Minibinder variants against a bacterial glycosyltransferase

This site on a bacterial glycosyltransferase family 1 protein mixes exposed aromatic and aliphatic side chains with charged and polar ones. A binder has to cover the greasy surface while compensating polar groups for the water they lose. The structures and binding effects described here are plausible, but all are computed, not measured.

Target sequence: MRVAIDGKRYYLNSSGLGRYSRSLIDQLISLGDEEDLDLILYRPKGEVKFEPKSQPHLTEVKADYLFPGHIGNAIWRFTKLPSLINNSGYDLFHGPSHVLPGKLKCPAVVTMLDLIFMRYPQYFKAWDRNYYRTSFKKSAQLADHIISISEATKADLINLFGIKEEKISVIYPGFDGVFSMLPKQKLDKIKKKYKIPKDYLLYVGNIEPRKNILKLAQAYNSLWECSAIDQDVQLLIVGQKGWYYKEILDGIDALPSREQIKLVGPVYGEDLAGFYQLAKVMAYPSMFEGFGYPVLEAMRLGTPVLTSNISSMPEAGGNAAHYVNPESLDEIRSGLCELLNDETYREKLVEKGTRHAESFNTMRMTRETLEVYRKLT

Starting minibinder, 70 residues: MKELLKELYESMRENGMLESDDPYFIALLIFLEANHADPDDPDEVARALKENKEEFEKYYEIIKEIIKER

In silico complex, binder last:
């Protein structure tokens, strides 16, 4: 079976779009001999951030154009790529990140991670929202089948785009190849490198309004001020600055507990796994997510989770997280108080979370994706 | 530049990628792809528009001309 895949996000993006593409495509490459797969991965021109391992069943097709400047990317994507795909006799094409390069002659699958522009109108002009709605909706209509990474995204595809339920398969993303429990020696090095405190509440993600970090910090401050938690417990915020971060940081700087709230900045790889593993509690009270990777990452690394009772977070957390209404300061505060003070409750959630996280593995995601491919070919 | 954008516009139409001839949306689609900006990441979109404002405005003005002449 000859499967062509849009590699743009694989090669260029560190975000969830890139993570999904790399997890899926790397596993498909490793199964090439076993599953009789010939993979064609379309590569953008120029410098890339990520590269696949060379394999006999993998062909990389690099964008080849001579136009100077950024416009060459658009010319390749919108004029040459559709023609190349249609003249190459592939059994299937997969767009792993919301869009297809147009109408194709072979069966087409598209993956939809989220419809964020429908949820954050304040970040987009009305014209921009309508553009994204139209583009993603058109690709969803052109596809022969849609992979949705959550039931929440599937519901959005049905309710917002009118896509028929039978056209959509929910396939939860895998993440097991990225995070493993670290031995004590590596943890000790990470503790020293970042000066990690003995006990801390962790947040992982961009610093932006939909992540609800200011309300998390306010809940922590409320508990800290009245000594409802040990005042030596710090709040560590791991991630890069995002949209409207200045108001969030100003709000944190105004808190009495500000000296106990540390902005660590971006952390990657094994260092990030160390932050999860050493944390007393991970809090992720996001307003919405396509999936909520940090919930499962913390569970995989033996850390109890407080998260939101809306969007995809209940699917990510199952019966293994403490759920709160993210708009309720009191629920966040009470949940943090219970989790930070009750070791038995933490241990119960860790046990459930470790088992729950096992069902979200890359091999399962990949085999379910292959079932979709085989159904269409 | 105008000839290139005309070719892009016609190819996008032929491949079923356009639902309207709104020059703002067409220019934005070309611009986001040209800059590898993720439409699902508001930070990437905002940064691309901030850093490459003249490029977007150039595409927009030229696309308006192409559509008006059609």
């Amino acid at each position: 079976m000859r499967v062509a895949i849009d590699g743009k996000r694989y090669y260029l993006n560190s975000s969830g779009l890139g993570r999904y593409s790399r997890s899926l495509i790397d596993q498909l490459i490793s199964l090439g001999d076993e599953e009789d797969l010939d993979l064609i991965l379309y590569r953008p021109k120029g410098e890339v951030k990520f590269e696949p391992k060379s394999q006999p069943h993998l062909t990389e097709v690099k964008a080849d154009y001579l136009f100077p400047g950024h416009i060459g990317n658009a010319i390749w994507r919108f004029t040459k790529l559709p023609s190349l795909i249609n003249n190459s006799g592939y059994d299937l094409f997969h767009g792993p990140s919301h869009v297809l390069p147009g109408k194709l002659k072979c069966p087409a699958v598209v993956t939809m991670l989220d419809l964020i522009f429908m949820r954050y109108p304040q970040y987009f002009k009305a014209w921009d929202r309508n553009y994204y709605r139209t583009s993603f909706k058109k690709s969803a209509q052109l596809a022969d089948h849609i992979i949705s990474i959550s039931e929440a995204t599937k519901a959005d595809l049905i309710n917002l785009f009118g896509i028929k339920e039978e056209k959509i398969s929910v396939i939860y993303p895998g993440f097991d190849g990225v995070f493993s429990m670290l031995p004590k020696q590596k943890l000790d090095k990470i503790k020293k490198k970042y000066k990690i405190p003995k006990d801390y509440l962790l947040y992982v993600g961009n610093i932006e309004p939909r992540k609800n970090i200011l309300k998390l910090a306010q809940a922590y401050n409320s508990l800290w001020e009245c000594s409802a938690i040990d005042q030596d417990v710090q709040l560590l915020i791991v991630g890069q600055k995002g949209w409207y971060y200045k108001e969030i940081l100003d709000g944190i700087d105004a808190l009495p507990s500000r000296e106990q709230i540390k902005l660590v900045g971006p952390v990657y790889g094994e260092d990030l796994a160390g932050f999860y593993q050493l944390a007393k509690v991970m809090a992720y009270p996001s307003m919405f997510e396509g999936f909520g990777y940090p919930v499962l990452e913390a569970m995989r690394l033996g850390t109890p989770v407080l998260t939101s009772n809306i969007s995809s977070m209940p699917e990510a957390g199952g019966n293994a997280a403490h759920y709160v209404n993210p708009e309720s300061l009191d629920e966040i505060r009470s949940g943090l108080c219970e989790l930070l003070n009750d070791e038995t409750y933490r241990e119960k959630l860790v046990e459930k979370g470790t088992r729950h996280a096992e069902s979200f593995n890359t091999m399962r995601m990949t085999r379910e994706t292959l079932e979709v491919y085989r159904k269409l070919t | 530049m105008k000839e290139l954008l005309k070719e892009l516009y016609e190819s996008m139409r032929e491949n079923g990628m356009l639902e309207s001839d709104d020059p703002y949306f067409i220019a934005l689609l070309i611009f986001l792809e040209a800059n590898h900006a993720d439409p699902d990441d508001p930070d990437e979109v905002a940064r691309a528009l901030k850093e490459n404002k003249e490029e977007f405005e150039k595409y927009y003005e030229i696309i308006k001309e192409i559509i008006k002449e059609r």

Each mutant is made from, and compared with, the best design so far, which I call the parent. Residues belong to the binder unless marked as the target's.

1. L28H and A34W both alter helix 2, where L28 rests against target Y131, and A34 touches target H70 while its backbone hydrogen-bonds to target N73. The way I see it, the pair is a predicted loss for binding. The mutant cannot be placed reliably, so its contacts are unknown. Tryptophan may crowd position 34, or histidine may be too polar at 28.

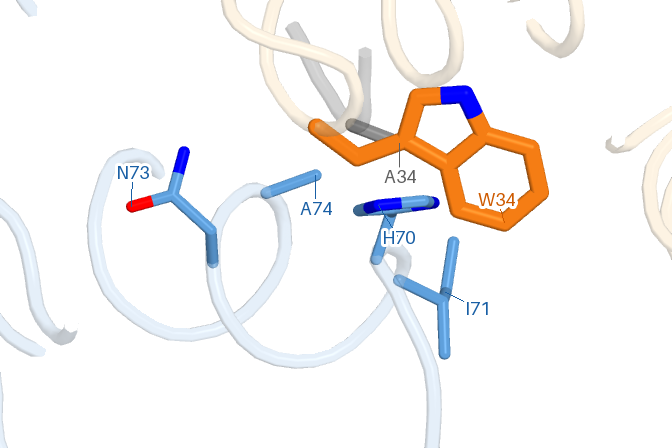
A34W beside target H70, I71, N73 and A74, with the old side chain gray, the new one orange and target residues blue. Each close-up shows one of several predicted models, with close polar atoms joined by dashes; a bond that most other predictions lack is treated as absent in the text.

2. E33D shortens a glutamate that forms salt bridges with target K8 and R77, while Y59Q removes a helix 3 ring lying against target I71. Here's what they do to this binder: they lower predicted affinity. No trustworthy complex emerges. Aspartate keeps the charge but may lack the reach, though the missing tyrosine could matter too.

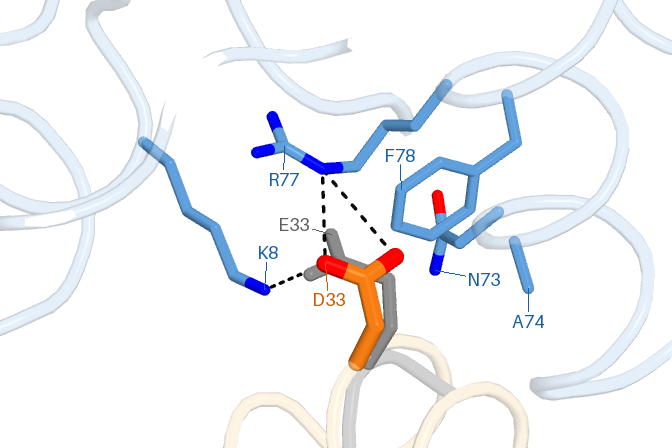
E33D with target K8, A74, R77 and F78.

3. This mutant combines L4G, S11N, P42W and N52E. In helix 1, L4 touches target F67 and I75, and S11 hydrogen-bonds to the target F78 backbone. In helix 3, P42 meets target F124 and W243, and N52 grazes target H70. The predicted effect: unfavorable for binding. With the docking uncertain, I can only suggest that glycine sacrifices hydrophobic contact and helix stability, or that tryptophan overfills proline's place.

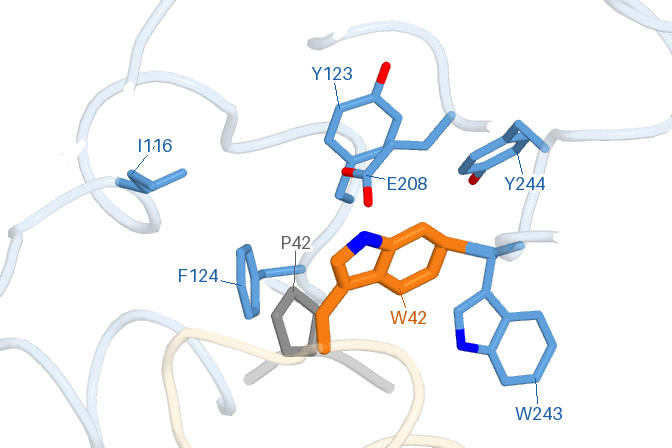
P42W with target Y123, F124, E208 and W243.

4. Next come M1V, S11L, G16E and E33T. M1 touches target I71, loop residue G16 brushes target K138, and S11 and E33 make the polar contacts just described. With these substitutions, predicted affinity decreases. The binding geometry is unresolved, but leucine cannot supply serine's side-chain hydrogen bond, nor threonine a salt bridge, and either loss could contribute.

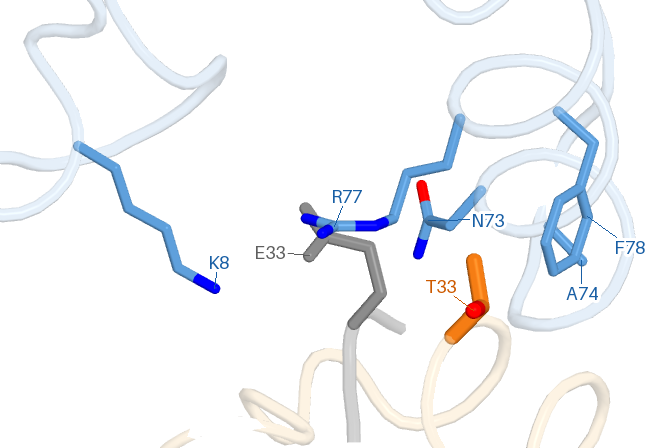
E33T with target K8, N73, R77 and F78.

5. L28Y and Y59V change the side chains facing target Y131 and I71, respectively. For this mutant, the computed strength of binding shrinks. There is no dependable placement to explain why. Both positions have now changed in two weaker mutants, which suggests, without isolating either, that the original leucine and tyrosine fit better.

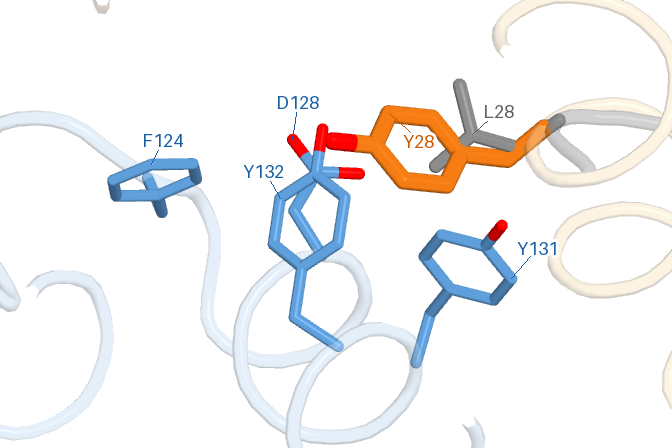
L28Y, laid onto the parent's pose, with target F124, D128, Y131 and Y132.

6. L8W enlarges a helix 1 leucine nestled among target I71, A74, I75 and F78, and P42V replaces the proline against target F124 and W243. As I read the prediction, this is a loss for binding. The new contacts cannot be assigned. An indole may be too large at 8, and valine may not reproduce the fit of proline's ring against aromatics.

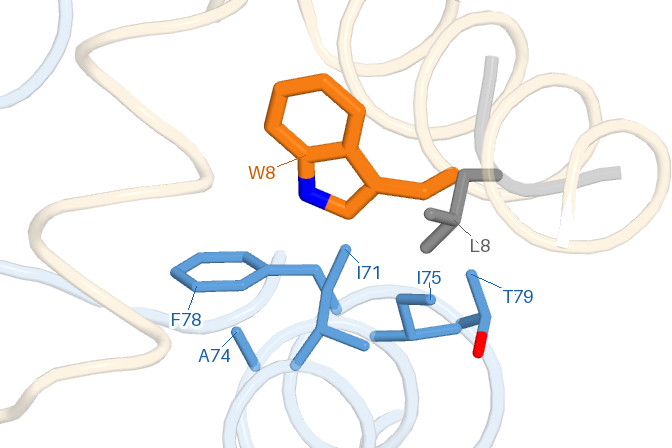
L8W with target I71, A74, I75 and F78.

7. F25A and N35Y lie in helix 2, where F25 contacts target N130 and Y131, and N35 hydrogen-bonds to target H70. Here's what the pair does: it raises predicted affinity, and this mutant becomes the parent. A25 only skims target T134, while Y35 lies against target H70 without the hydrogen bond. Nearby, D38 gains a hydrogen bond to target S15 and P39 reaches target R9, though E55 loses its bond to target H70. Aromatic contact at 35 or relief of crowding at 25 could explain the gain.

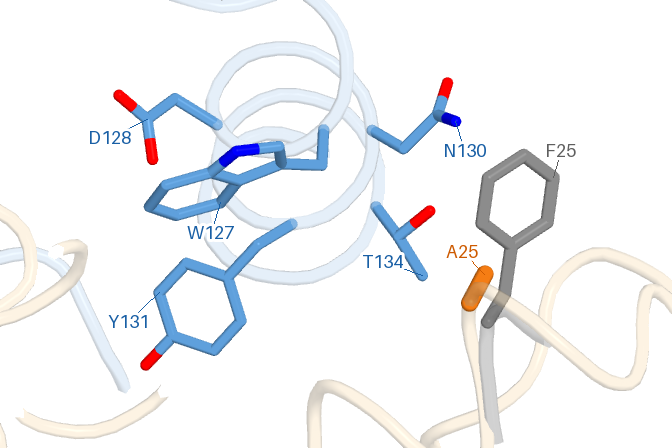
F25A with target W127, N130, Y131 and T134.

8. H36Y alone changes a loop histidine that touches target K8 and L12 and hydrogen-bonds to target N73. The modelled effect: about neutral for binding, so the parent stays. Tyrosine keeps those contacts, reaches target P44 and hydrogen-bonds to the target K45 backbone. However, D38 and P39 lose their newly acquired contacts, so gains and losses may cancel.

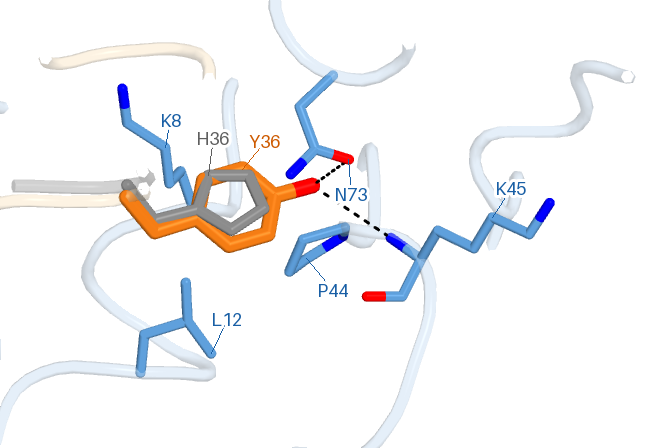
H36Y with target K8, L12, P44, K45 and N73.

9. E33G removes the side chain that pairs with target K8 and R77 and lies along target A74 and F78, while A34Y enlarges its neighbor at target H70. With both substitutions, affinity is expected to fall sharply. The mutant finds no convincing position. Lost charge pairing, a glycine-loosened helix and excess bulk at 34 are all plausible causes, consistent with earlier mutants here.

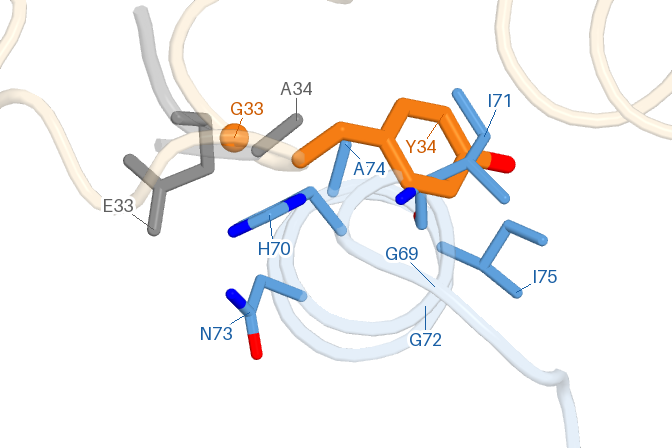
E33G and A34Y, laid onto the parent's pose, with target H70, I71, N73 and A74.

10. Y35L, H36A, P39V and D40H rework the end of helix 2 and the following loop. Y35 meets target H70, H36 bonds to target N73, and P39 contacts target R9, Y131, Y132 and F136. D40 hydrogen-bonds to target H98 but sits near the like charge of target D114. For this mutant, predicted binding strength shrinks greatly. No reliable arrangement shows which change matters, though stripping several fitted side chains together may unseat the loop.

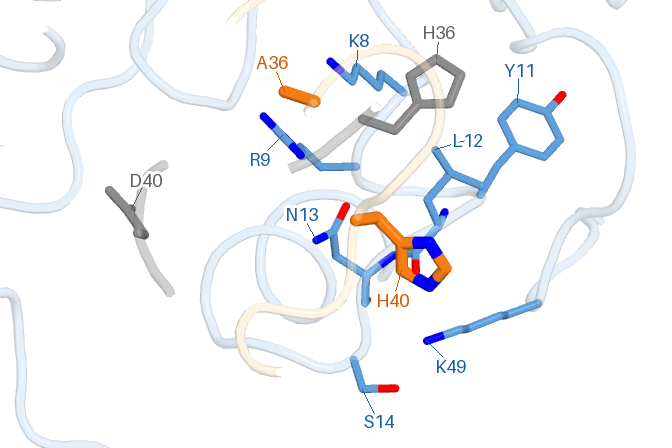
D40H and H36A, laid onto the parent's pose, with target K8, R9, L12 and N13.

11. D40T alone replaces that loop aspartate, which touches target L17 as well as lying by target H98 and D114. To my eye, this is a large predicted gain for binding, and it is carried forward. T40 gives up the hydrogen bond and settles against target F117 and F136. Elsewhere, D22 gains a hydrogen bond to target N130 while nearing target D128, and Y24 and L28 leave target W127. Threonine probably relieves charge repulsion and offers the phenylalanines a methyl group. Histidine also removes the charge, but it is bulkier and comes with other substitutions in mutant 10.

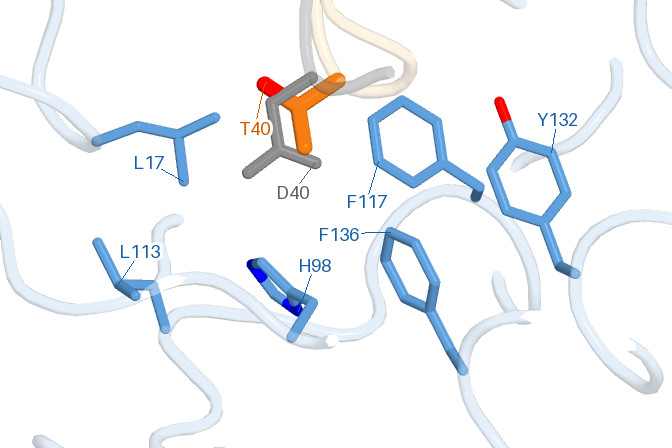
D40T with target L17, H98, F117 and F136.

12. Here the substitutions are E7Y, S11T, L18G and A25K. E7 grazes target T79, S11 bonds to the target F78 backbone, loop residue L18 brushes target T134 and K138, and A25 now contacts target N130 and Y131. Here's what the set does: it lowers predicted affinity. Y7 and T11 both touch target T79, but the serine's hydrogen bond is gone, and G18 makes no lasting contact. K25 keeps only target N130, which D22 releases. The lost hydrogen bonds may outweigh the added tyrosine contact.

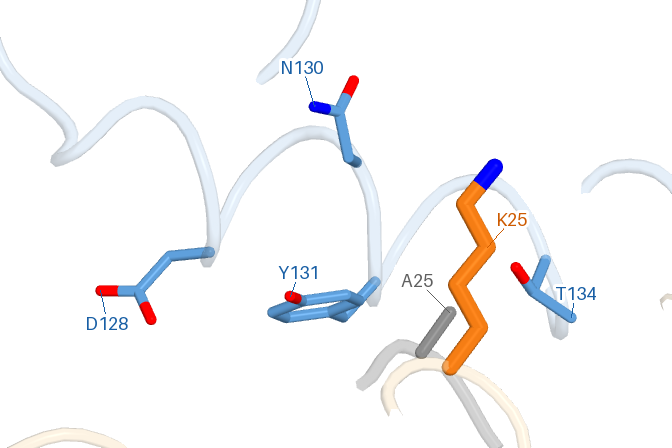
A25K with target D128, N130, Y131 and T134.

13. L29R puts a charge where a helix 2 leucine meets target F78 and Y131, and Y35F removes the hydroxyl from the ring at target H70. The computed effect: unfavorable for binding. Both positions keep their partners, and R29 adds target S135, so the contacts do not explain the decline. I suspect the cost of partly burying arginine, but cannot exclude Y35F.

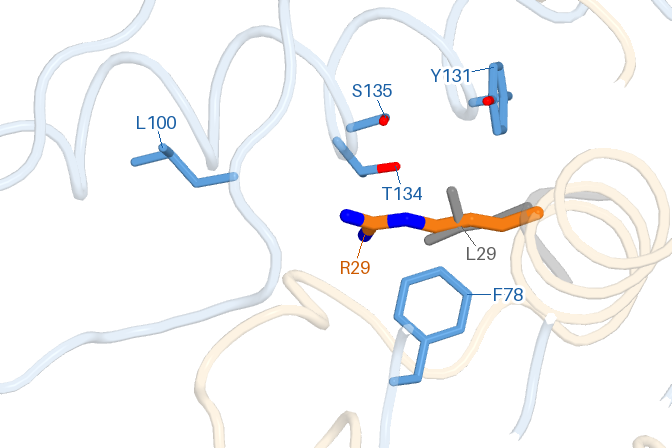
L29R with target F78, Y131, T134 and S135.

14. L8I, M17L, D22E and A34S come together. L8 sits among target I71, A74, I75 and F78, loop residues M17 and D22 meet target P101 and G102 and target N130, respectively, and A34 adjoins target H70 and N73. With these substitutions, affinity is predicted to increase, and the mutant becomes the parent. I8 and S34 keep their partners, binder L17 adds target F78, and E22 only skims target N130, no longer close to target D128. L4 and L5 gain contact with target I71, while N15 loses a hydrogen bond to the target F78 backbone. Fuller hydrophobic coverage and less repulsion may both contribute.

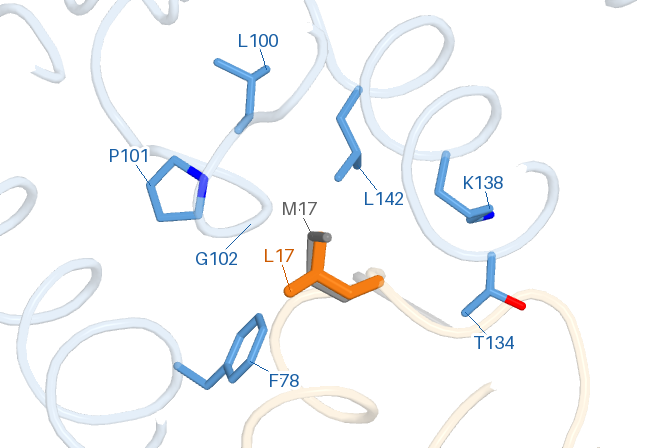
M17L with target F78, L100, P101 and G102.

Mutant 14 is the best overall, predicted to bind far better than the start and with a confidently modelled interface. It carries L8I, M17L, D22E, F25A, A34S, N35Y and D40T.

Final sequence: MKELLKEIYESMRENGLLESDEPYAIALLIFLESYHADPTDPDEVARALKENKEEFEKYYEIIKEIIKER

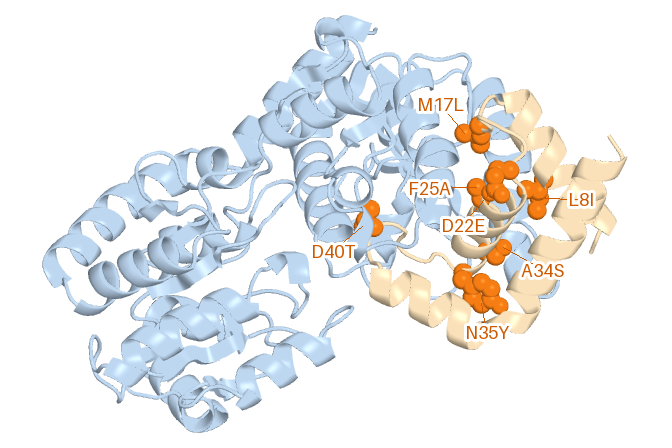
The whole final complex, with the target pale blue, the binder pale orange and side chains that differ from the start as orange spheres.

The predictions favor medium-sized aliphatic side chains at binder positions 4, 8, 17, 28 and 29, covering target I71, I75, F78 and Y131. They also favor keeping prolines at 39 and 42 against the target's aromatics, and tyrosines at 35 and 59 beside target H70 and I71. The preferred polar anchors are S11 at the target F78 backbone, a full-length glutamate at 33 by target K8 and R77, and histidine or tyrosine at 36 by target N73. Small residues appear to suit 25 and 34.

The clearest predicted preference, isolated by a single substitution, is for small, uncharged threonine over aspartate at 40, near target F136 and D114. The warnings rest on combined substitutions and are less certain: the predictions argue against large rings at 8, 34 or 42, a shortened side chain at 33, a charge at 29, and glycine in the contacting helices.